User: The target is a bacterial toxin.

Target sequence: MAVVQRTAQAEEDLIELWLYIVQDNLTAADRVLDEIEECFHTLADNPLMGRLRPDIAPELRYFVVGKYLILYRTVQNGVQIVRVIHGARDLPNLF

Starting nanobody, numbered sequentially along the chain: QVQLVESGGGLVQAGGSLRLSCAASGLTVIPKLVGWFRQAPGKEREFVAAIYGEDKTYYADSVKGRFTISRDNSKNTQYLQMNSLKPEDTAVYYCAAMLSPLRRDTGPEDYWGQGTQVTVSS

Predicted starting complex, target first:
Amino acid sequence: MAVVQRTAQAEEDLIELWLYIVQDNLTAADRVLDEIEECFHTLADNPLMGRLRPDIAPELRYFVVGKYLILYRTVQNGVQIVRVIHGARDLPNLF
Amino acid sequence: QVQLVESGGGLVQAGGSLRLSCAASGLTVIPKLVGWFRQAPGKEREFVAAIYGEDKTYYADSVKGRFTISRDNSKNTQYLQMNSLKPEDTAVYYCAAMLSPLRRDTGPEDYWGQGTQVTVSS
Repeated sequence: MAVVQRTAQAEEDLIELWLYIVQDNLTAADRVLDEIEECFHTLADNPLMGRLRPDIAPELRYFVVGKYLILYRTVQNGVQIVRVIHGARDLPNLF
Repeated sequence: QVQLVESGGGLVQAGGSLRLSCAASGLTVIPKLVGWFRQAPGKEREFVAAIYGEDKTYYADSVKGRFTISRDNSKNTQYLQMNSLKPEDTAVYYCAAMLSPLRRDTGPEDYWGQGTQVTVSS
């Protein structure tokens, strides 16, 4: 089974995203985390699916889910999630 | 087995104060996120307050300035100081802990207490 690894920053990103949403709606916060985690497993099974962005970091890829940007890199049998960022408005700041 | 147990609830007059405690047992690691939610009759459970790490605190708008969350990791205990209580604060209060934001294949993610009743009379 393909692996989903996470950096410490990616884990913090997920917690802060959940806290942002939960202030309005607990059910929505849980649903967003579930959708993002489902996407992690899809990426682990299909590591080349996201677009390469070597201009940001070597071997970095990104994939969009809903309003969120998943930054990740491939590992031997899956992916390592590097960041989970809200929205396309954050893309220029990463570049 | 992880258990969260709330205490300190009760009946208080409007304008009064209560301090809720939540003791955790069975944890092998310190949770990164702990918090409080509440549920009034006929309503959905709503966020009250959370503390991430040692000192990043978050509050629902309806309680900002009146409630203060804290934690004591040496005792695996978190606290909610509730001041200037209003009748609309009447609810069952639940403590919660999140060990991991990932919910599949990583083990237990969220833990909830059984709740403690807070009743604020006019």

Advisor: Every structure and effect on binding described here is inferred by computation, not measured.

User: What does p.Glu109Tyr do in the binder's CDR3?

Advisor: It scores far above the start and becomes the parent sequence. Glu109 has no stable partner, whereas tyrosine lies against target Trp18, plausibly burying more nonpolar surface. The binder also shifts, its Tyr52 gaining target Glu16 and Leu19, so the new ring may not explain everything.

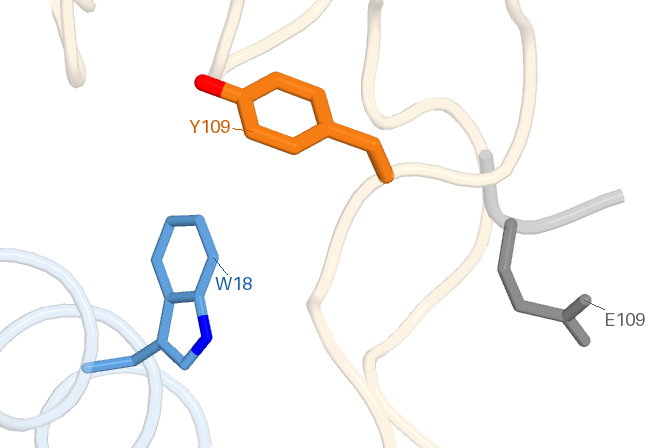
Close-up of p.Glu109Tyr with target Trp18, showing the old side chain in gray, the new in orange and the target in blue. Only one of the repeated predictions is pictured each time, with dashes for its possible hydrogen bonds; only those that persist from model to model count as bonds in the text.

User: And p.Tyr52Trp + p.Lys56Arg + p.Leu102Glu?

Advisor: This variant scores about level with the parent sequence, which stays. In CDR2, Trp52 adds contact with target Glu12 and a hydrogen bond to Glu16, while Arg56 preserves the Glu16 salt bridge. In CDR3, Glu102 loses leucine's hold on target Glu11 and Leu14, perhaps offsetting those gains.

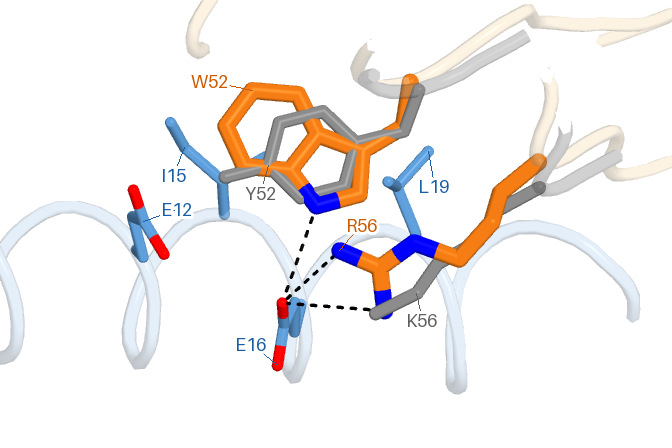
Mutations p.Tyr52Trp + p.Lys56Arg with target Glu12, Ile15, Glu16 and Leu19.

User: How does p.Leu33Met + p.Leu102His + p.Thr106Trp fare?

Advisor: It is inferior by the score. Met33 in CDR1 adds target Ile15, but His102 only grazes target Glu11 and loses Leu14, and Trp106 hardly reaches the toxin. Lost leucine packing may contribute, although the previous variant loses it without an overall penalty.

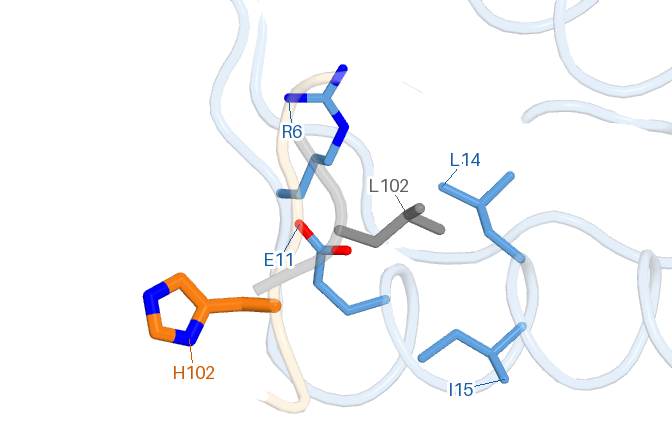
Mutation p.Leu102His with target Arg6, Glu11, Leu14 and Ile15.

User: What about p.Ser100Asp + p.Arg104Phe + p.Tyr109Phe?

Advisor: By the model, it is about as likely to bind, so nothing carries forward. Binder position 100 stays unengaged, and Phe109 keeps target Trp18. Unlike the free arginine, Phe104 nestles among target Arg6, Leu14, Leu33, Glu37 and Phe40. The contacts do not explain why this brings no gain.

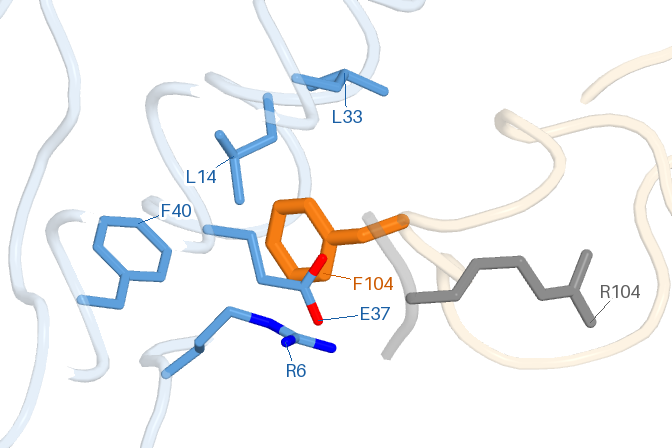
Mutation p.Arg104Phe with target Arg6, Leu14, Leu33, Glu37 and Phe40.

User: And p.Tyr58Lys + p.Pro108Tyr + p.Tyr109Glu?

Advisor: Superior by the score, this becomes the parent sequence. Lys58 only brushes target Leu19 and Gln23, where tyrosine sits snugly, and binder positions 108 and 109 release target Trp18. The binder resettles, its Leu33 gaining target Ile15 and Trp18 and its framework Phe37 gaining Val22. That hydrophobic fit may be the benefit, but no single mutation can be credited.

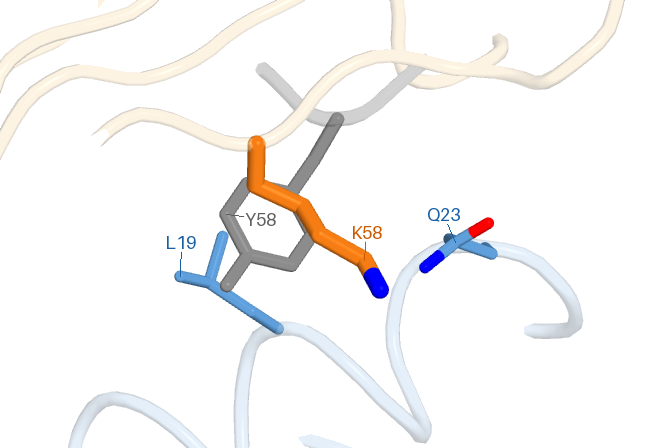
Mutation p.Tyr58Lys with target Leu19 and Gln23.

User: What does p.Ser100Gln do?

Advisor: It scores below the parent sequence. Serine and the longer glutamine both merely skim target Glu11 from CDR3, so the contacts leave the drop unexplained.

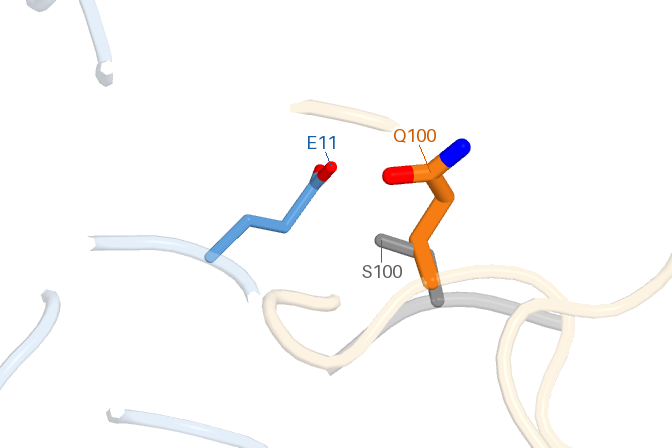
Mutation p.Ser100Gln with target Glu11.

User: How about p.Tyr52Arg + p.Arg103Ile + p.Arg104His?

Advisor: The model finds it far less likely to bind and cannot place it reliably. In the parent sequence, Tyr52 covers target Glu12, Ile15, Glu16 and Leu19, while binder Arg103 and Arg104 pair with target Asp30 and Glu38. Removing an aromatic ring and two salt bridges together is plausibly too costly against these acidic helices.

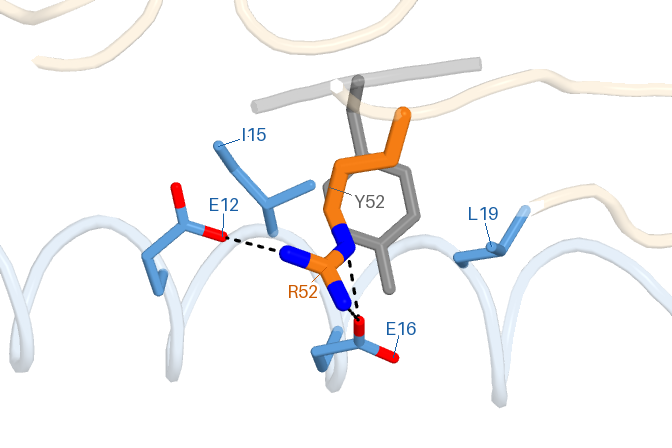
Mutation p.Tyr52Arg with target Glu12, Ile15, Glu16 and Leu19.

User: And p.Tyr52Phe + p.Pro101Leu + p.Asp105Met?

Advisor: By the score, it is inferior. Lacking a hydroxyl, Phe52 loses the hydrogen bond to target Glu16. Leu101 trades target Glu11 for Trp18 and Leu33, and Met105 gains packing around target Val4 and Phe40 but forfeits the Arg6 salt bridge. Binder Lys32 and Lys56 lose their bridges too, suggesting that the added nonpolar contact cannot repay the polar losses.

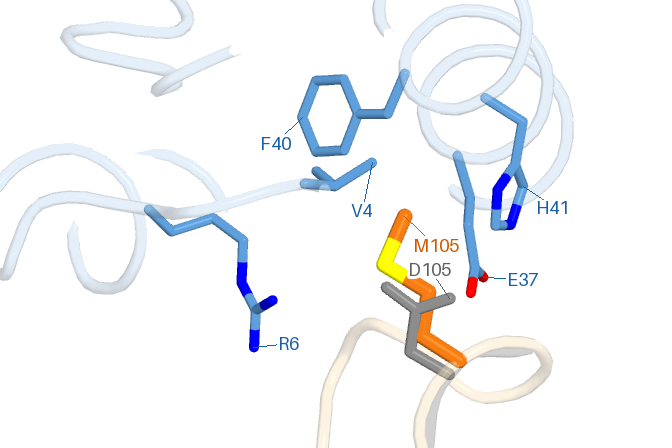
Mutation p.Asp105Met with target Val4, Arg6, Glu37, Phe40 and His41.

User: What happens with p.Gly53Lys + p.Tyr59Trp + p.Asp105Val?

Advisor: The score is essentially unchanged, and the parent sequence stays. Lys53 forms a salt bridge with target Glu12, which glycine scarcely reaches, while binder position 59 remains marginal. Val105 meets target Val4 but gives up the bonds to Arg6 and His41. One charge pair may compensate for the other.

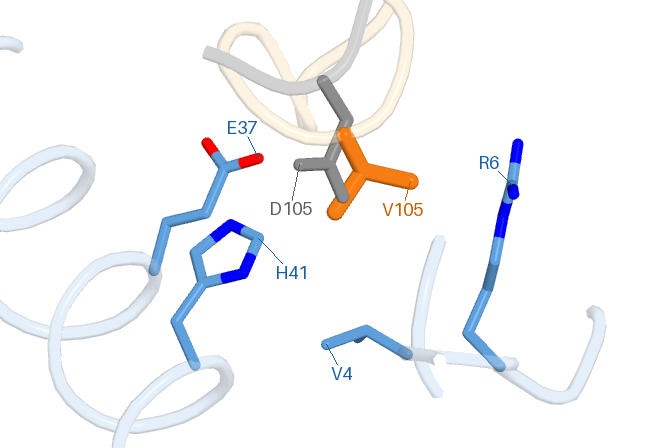
Mutation p.Asp105Val with target Val4, Arg6, Glu37 and His41.

User: And p.Lys32Arg + p.Ser100Thr + p.Asp105Asn?

Advisor: This variant scores below the parent sequence. Arg32 in CDR1 keeps the bridge to target Glu11 and adds Ile15, but neither Thr100 nor Asn105 holds a lasting contact. Losing aspartate's bonds to target Arg6, Glu37 and His41 without a replacement may be the cost.

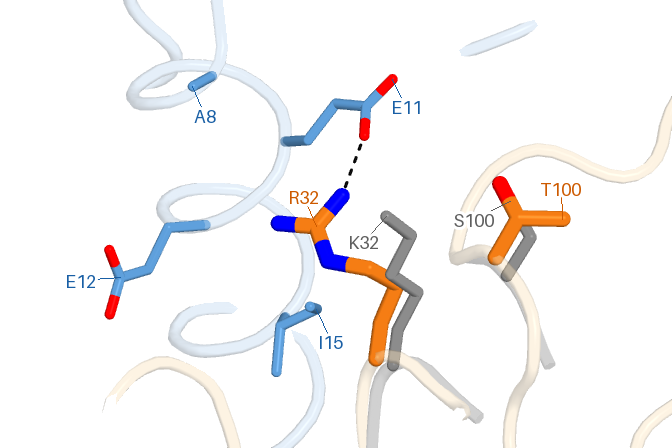
Mutations p.Lys32Arg + p.Ser100Thr with target Ala8, Glu11, Glu12 and Ile15.

User: How does p.Lys58Arg compare?

Advisor: It scores about the same and is not kept. Like lysine, arginine only brushes target Leu19 and Gln23, adding faint contact with Glu16 and Tyr20. Nearby, binder Lys56 loses its bridge to target Glu16.

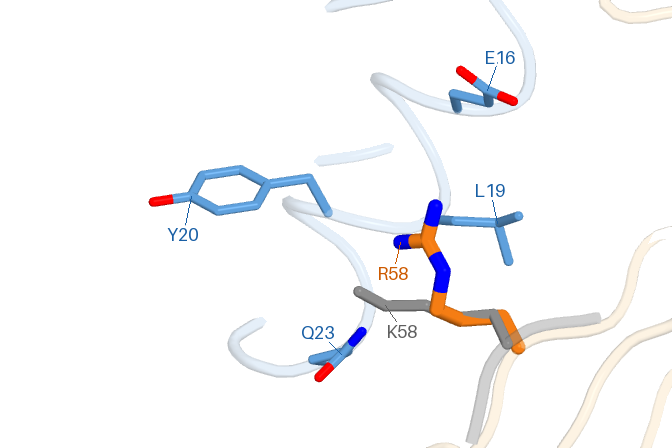
Mutation p.Lys58Arg with target Glu16, Leu19, Tyr20 and Gln23.

User: What about p.Ile30Thr + p.Lys58Val + p.Met98Arg?

Advisor: Binding is less likely, by the model. Binder position 30 stays unengaged, Val58 settles onto target Leu19, and Arg98 keeps target Trp18 while pairing with Asp30. However, binder Lys32 loses its bridge to target Glu11, and binder Asp105 its hydrogen bonds to target Glu37 and His41. These indirect losses may outweigh the gains.

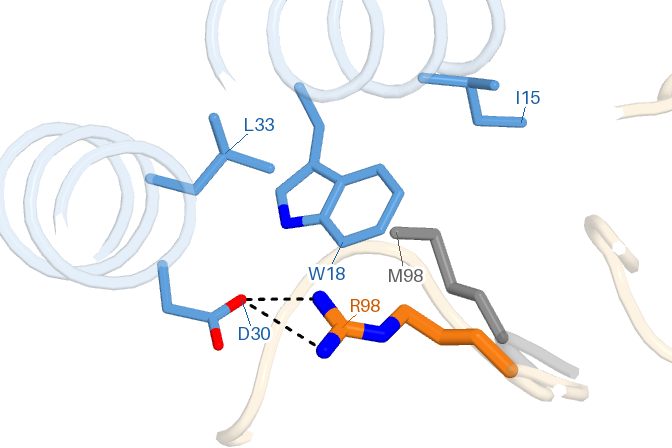
Mutation p.Met98Arg with target Ile15, Trp18, Asp30 and Leu33.

User: And p.Gly53Ser + p.Glu109Tyr + p.Asp110Leu?

Advisor: It scores above the parent sequence and replaces it. Ser53 hydrogen-bonds to target Glu12, which glycine only grazes. Where glutamate is unengaged, Tyr109 lies along target Asp30, Leu33 and Asp34, hydrogen-bonding to Asp34. Leu110 removes a negative charge beside target Asp30 and rests against Trp18. Less repulsion and better packing probably help, though the three contributions cannot be separated.

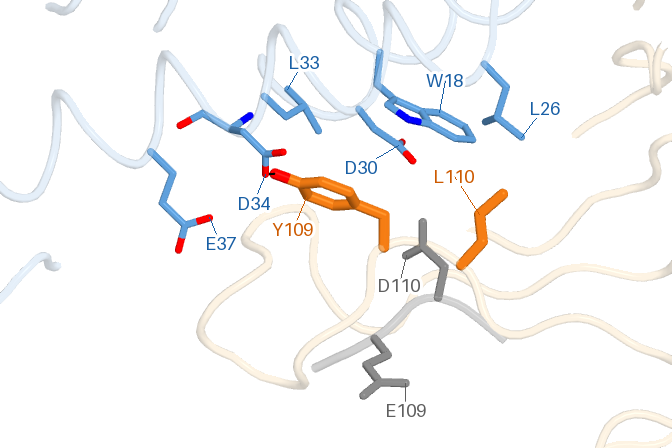
Mutations p.Glu109Tyr + p.Asp110Leu with target Trp18, Asp30, Leu33 and Asp34.

User: What does p.Ser53Pro do?

Advisor: It roughly ties by the score, so serine stays. Proline exchanges the hydrogen bond to target Glu12 for nonpolar contact with Ile15, apparently an even trade.

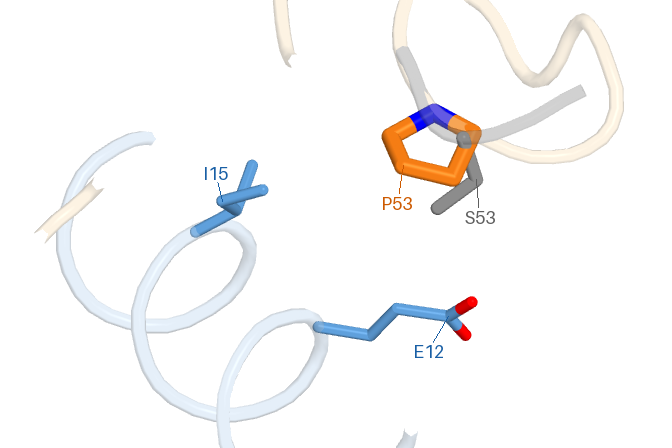
Mutation p.Ser53Pro with target Glu12 and Ile15.

User: How about p.Ser100Val + p.Arg104Lys + p.Tyr109Phe?

Advisor: This variant is inferior by the score. Val100 loses serine's faint touch on target Arg6. Lys104 still meets target His41 but lacks arginine's bonds to Glu37, Glu38 and His41. Phe109 keeps the packing without the hydrogen bonds to target Asp34, and binder Asp105 loses its bridge to target Arg6. The thinner polar network is a likely cause.

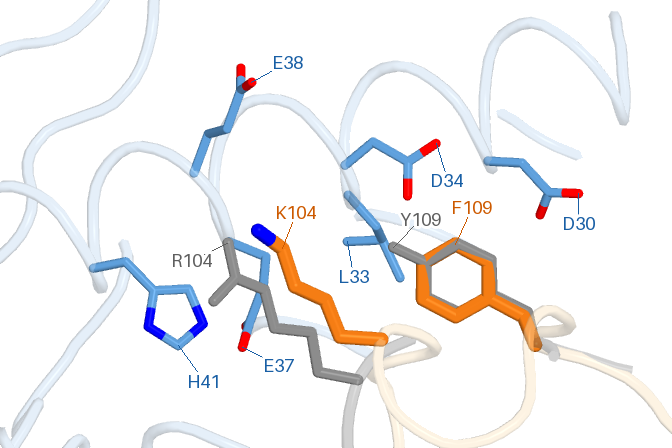
Mutations p.Arg104Lys + p.Tyr109Phe with target Asp30, Leu33, Asp34, Glu37, Glu38 and His41.

User: And p.Ser53Lys?

Advisor: The model rates it about equally likely to bind, and the parent sequence stays. Lys53 replaces serine's hydrogen bond with a salt bridge to target Glu12, but binder Lys56 loses its own bridge there, so the lysines may simply swap roles.

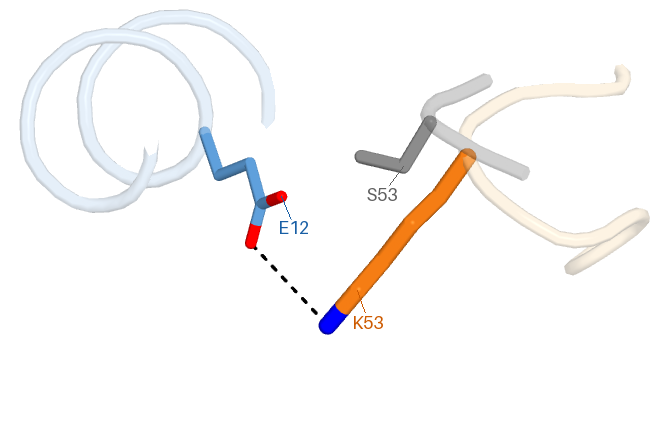
Mutation p.Ser53Lys with target Glu12.

User: Which design is best overall, and what does this target want?

Advisor: The best carries p.Gly53Ser + p.Tyr58Lys + p.Pro108Tyr + p.Glu109Tyr + p.Asp110Leu and scores far above the start, with a confidently predicted interface.

Its sequence: QVQLVESGGGLVQAGGSLRLSCAASGLTVIPKLVGWFRQAPGKEREFVAAIYSEDKTKYADSVKGRFTISRDNSKNTQYLQMNSLKPEDTAVYYCAAMLSPLRRDTGYYLYWGQGTQVTVSS

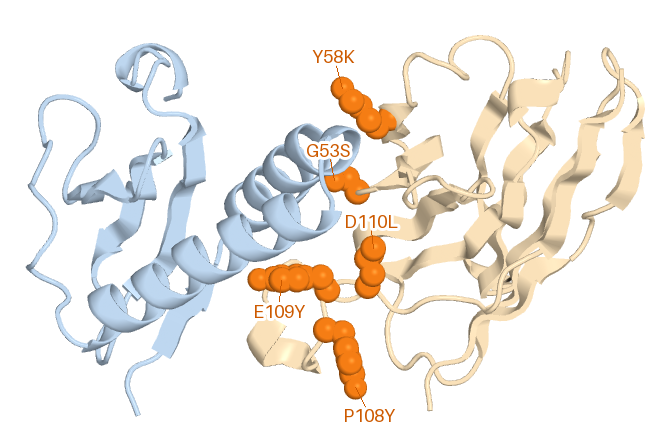
The whole final complex, with the target pale blue, the binder pale orange and side chains that differ from the start as orange spheres.

The predictions favor nonpolar or aromatic side chains over target Ile15, Trp18, Leu19, Val22 and Leu26, supplied by binder Leu33, Phe37, Phe47, Tyr52, Met98, Pro101, Leu110 and Trp112. Binder Leu102 extends this cover to target Phe40.

Around that patch, they favor complementary charges: binder Lys32, Lys56, Arg103 and Arg104 facing the target's acidic residues, and binder Asp105 facing target Arg6. Tyrosine suits binder positions 52 and 109, combining packing with hydrogen bonds to target Glu16 and Asp34. Binder position 53 accepts serine, proline or lysine.

They disfavor glutamine at binder position 100 and, most strongly, replacing Tyr52, Arg103 and Arg104 together. More tentatively, since the evidence comes from combined mutations, they argue against an acidic side chain beside target Asp30 and against giving up several polar bonds for extra packing.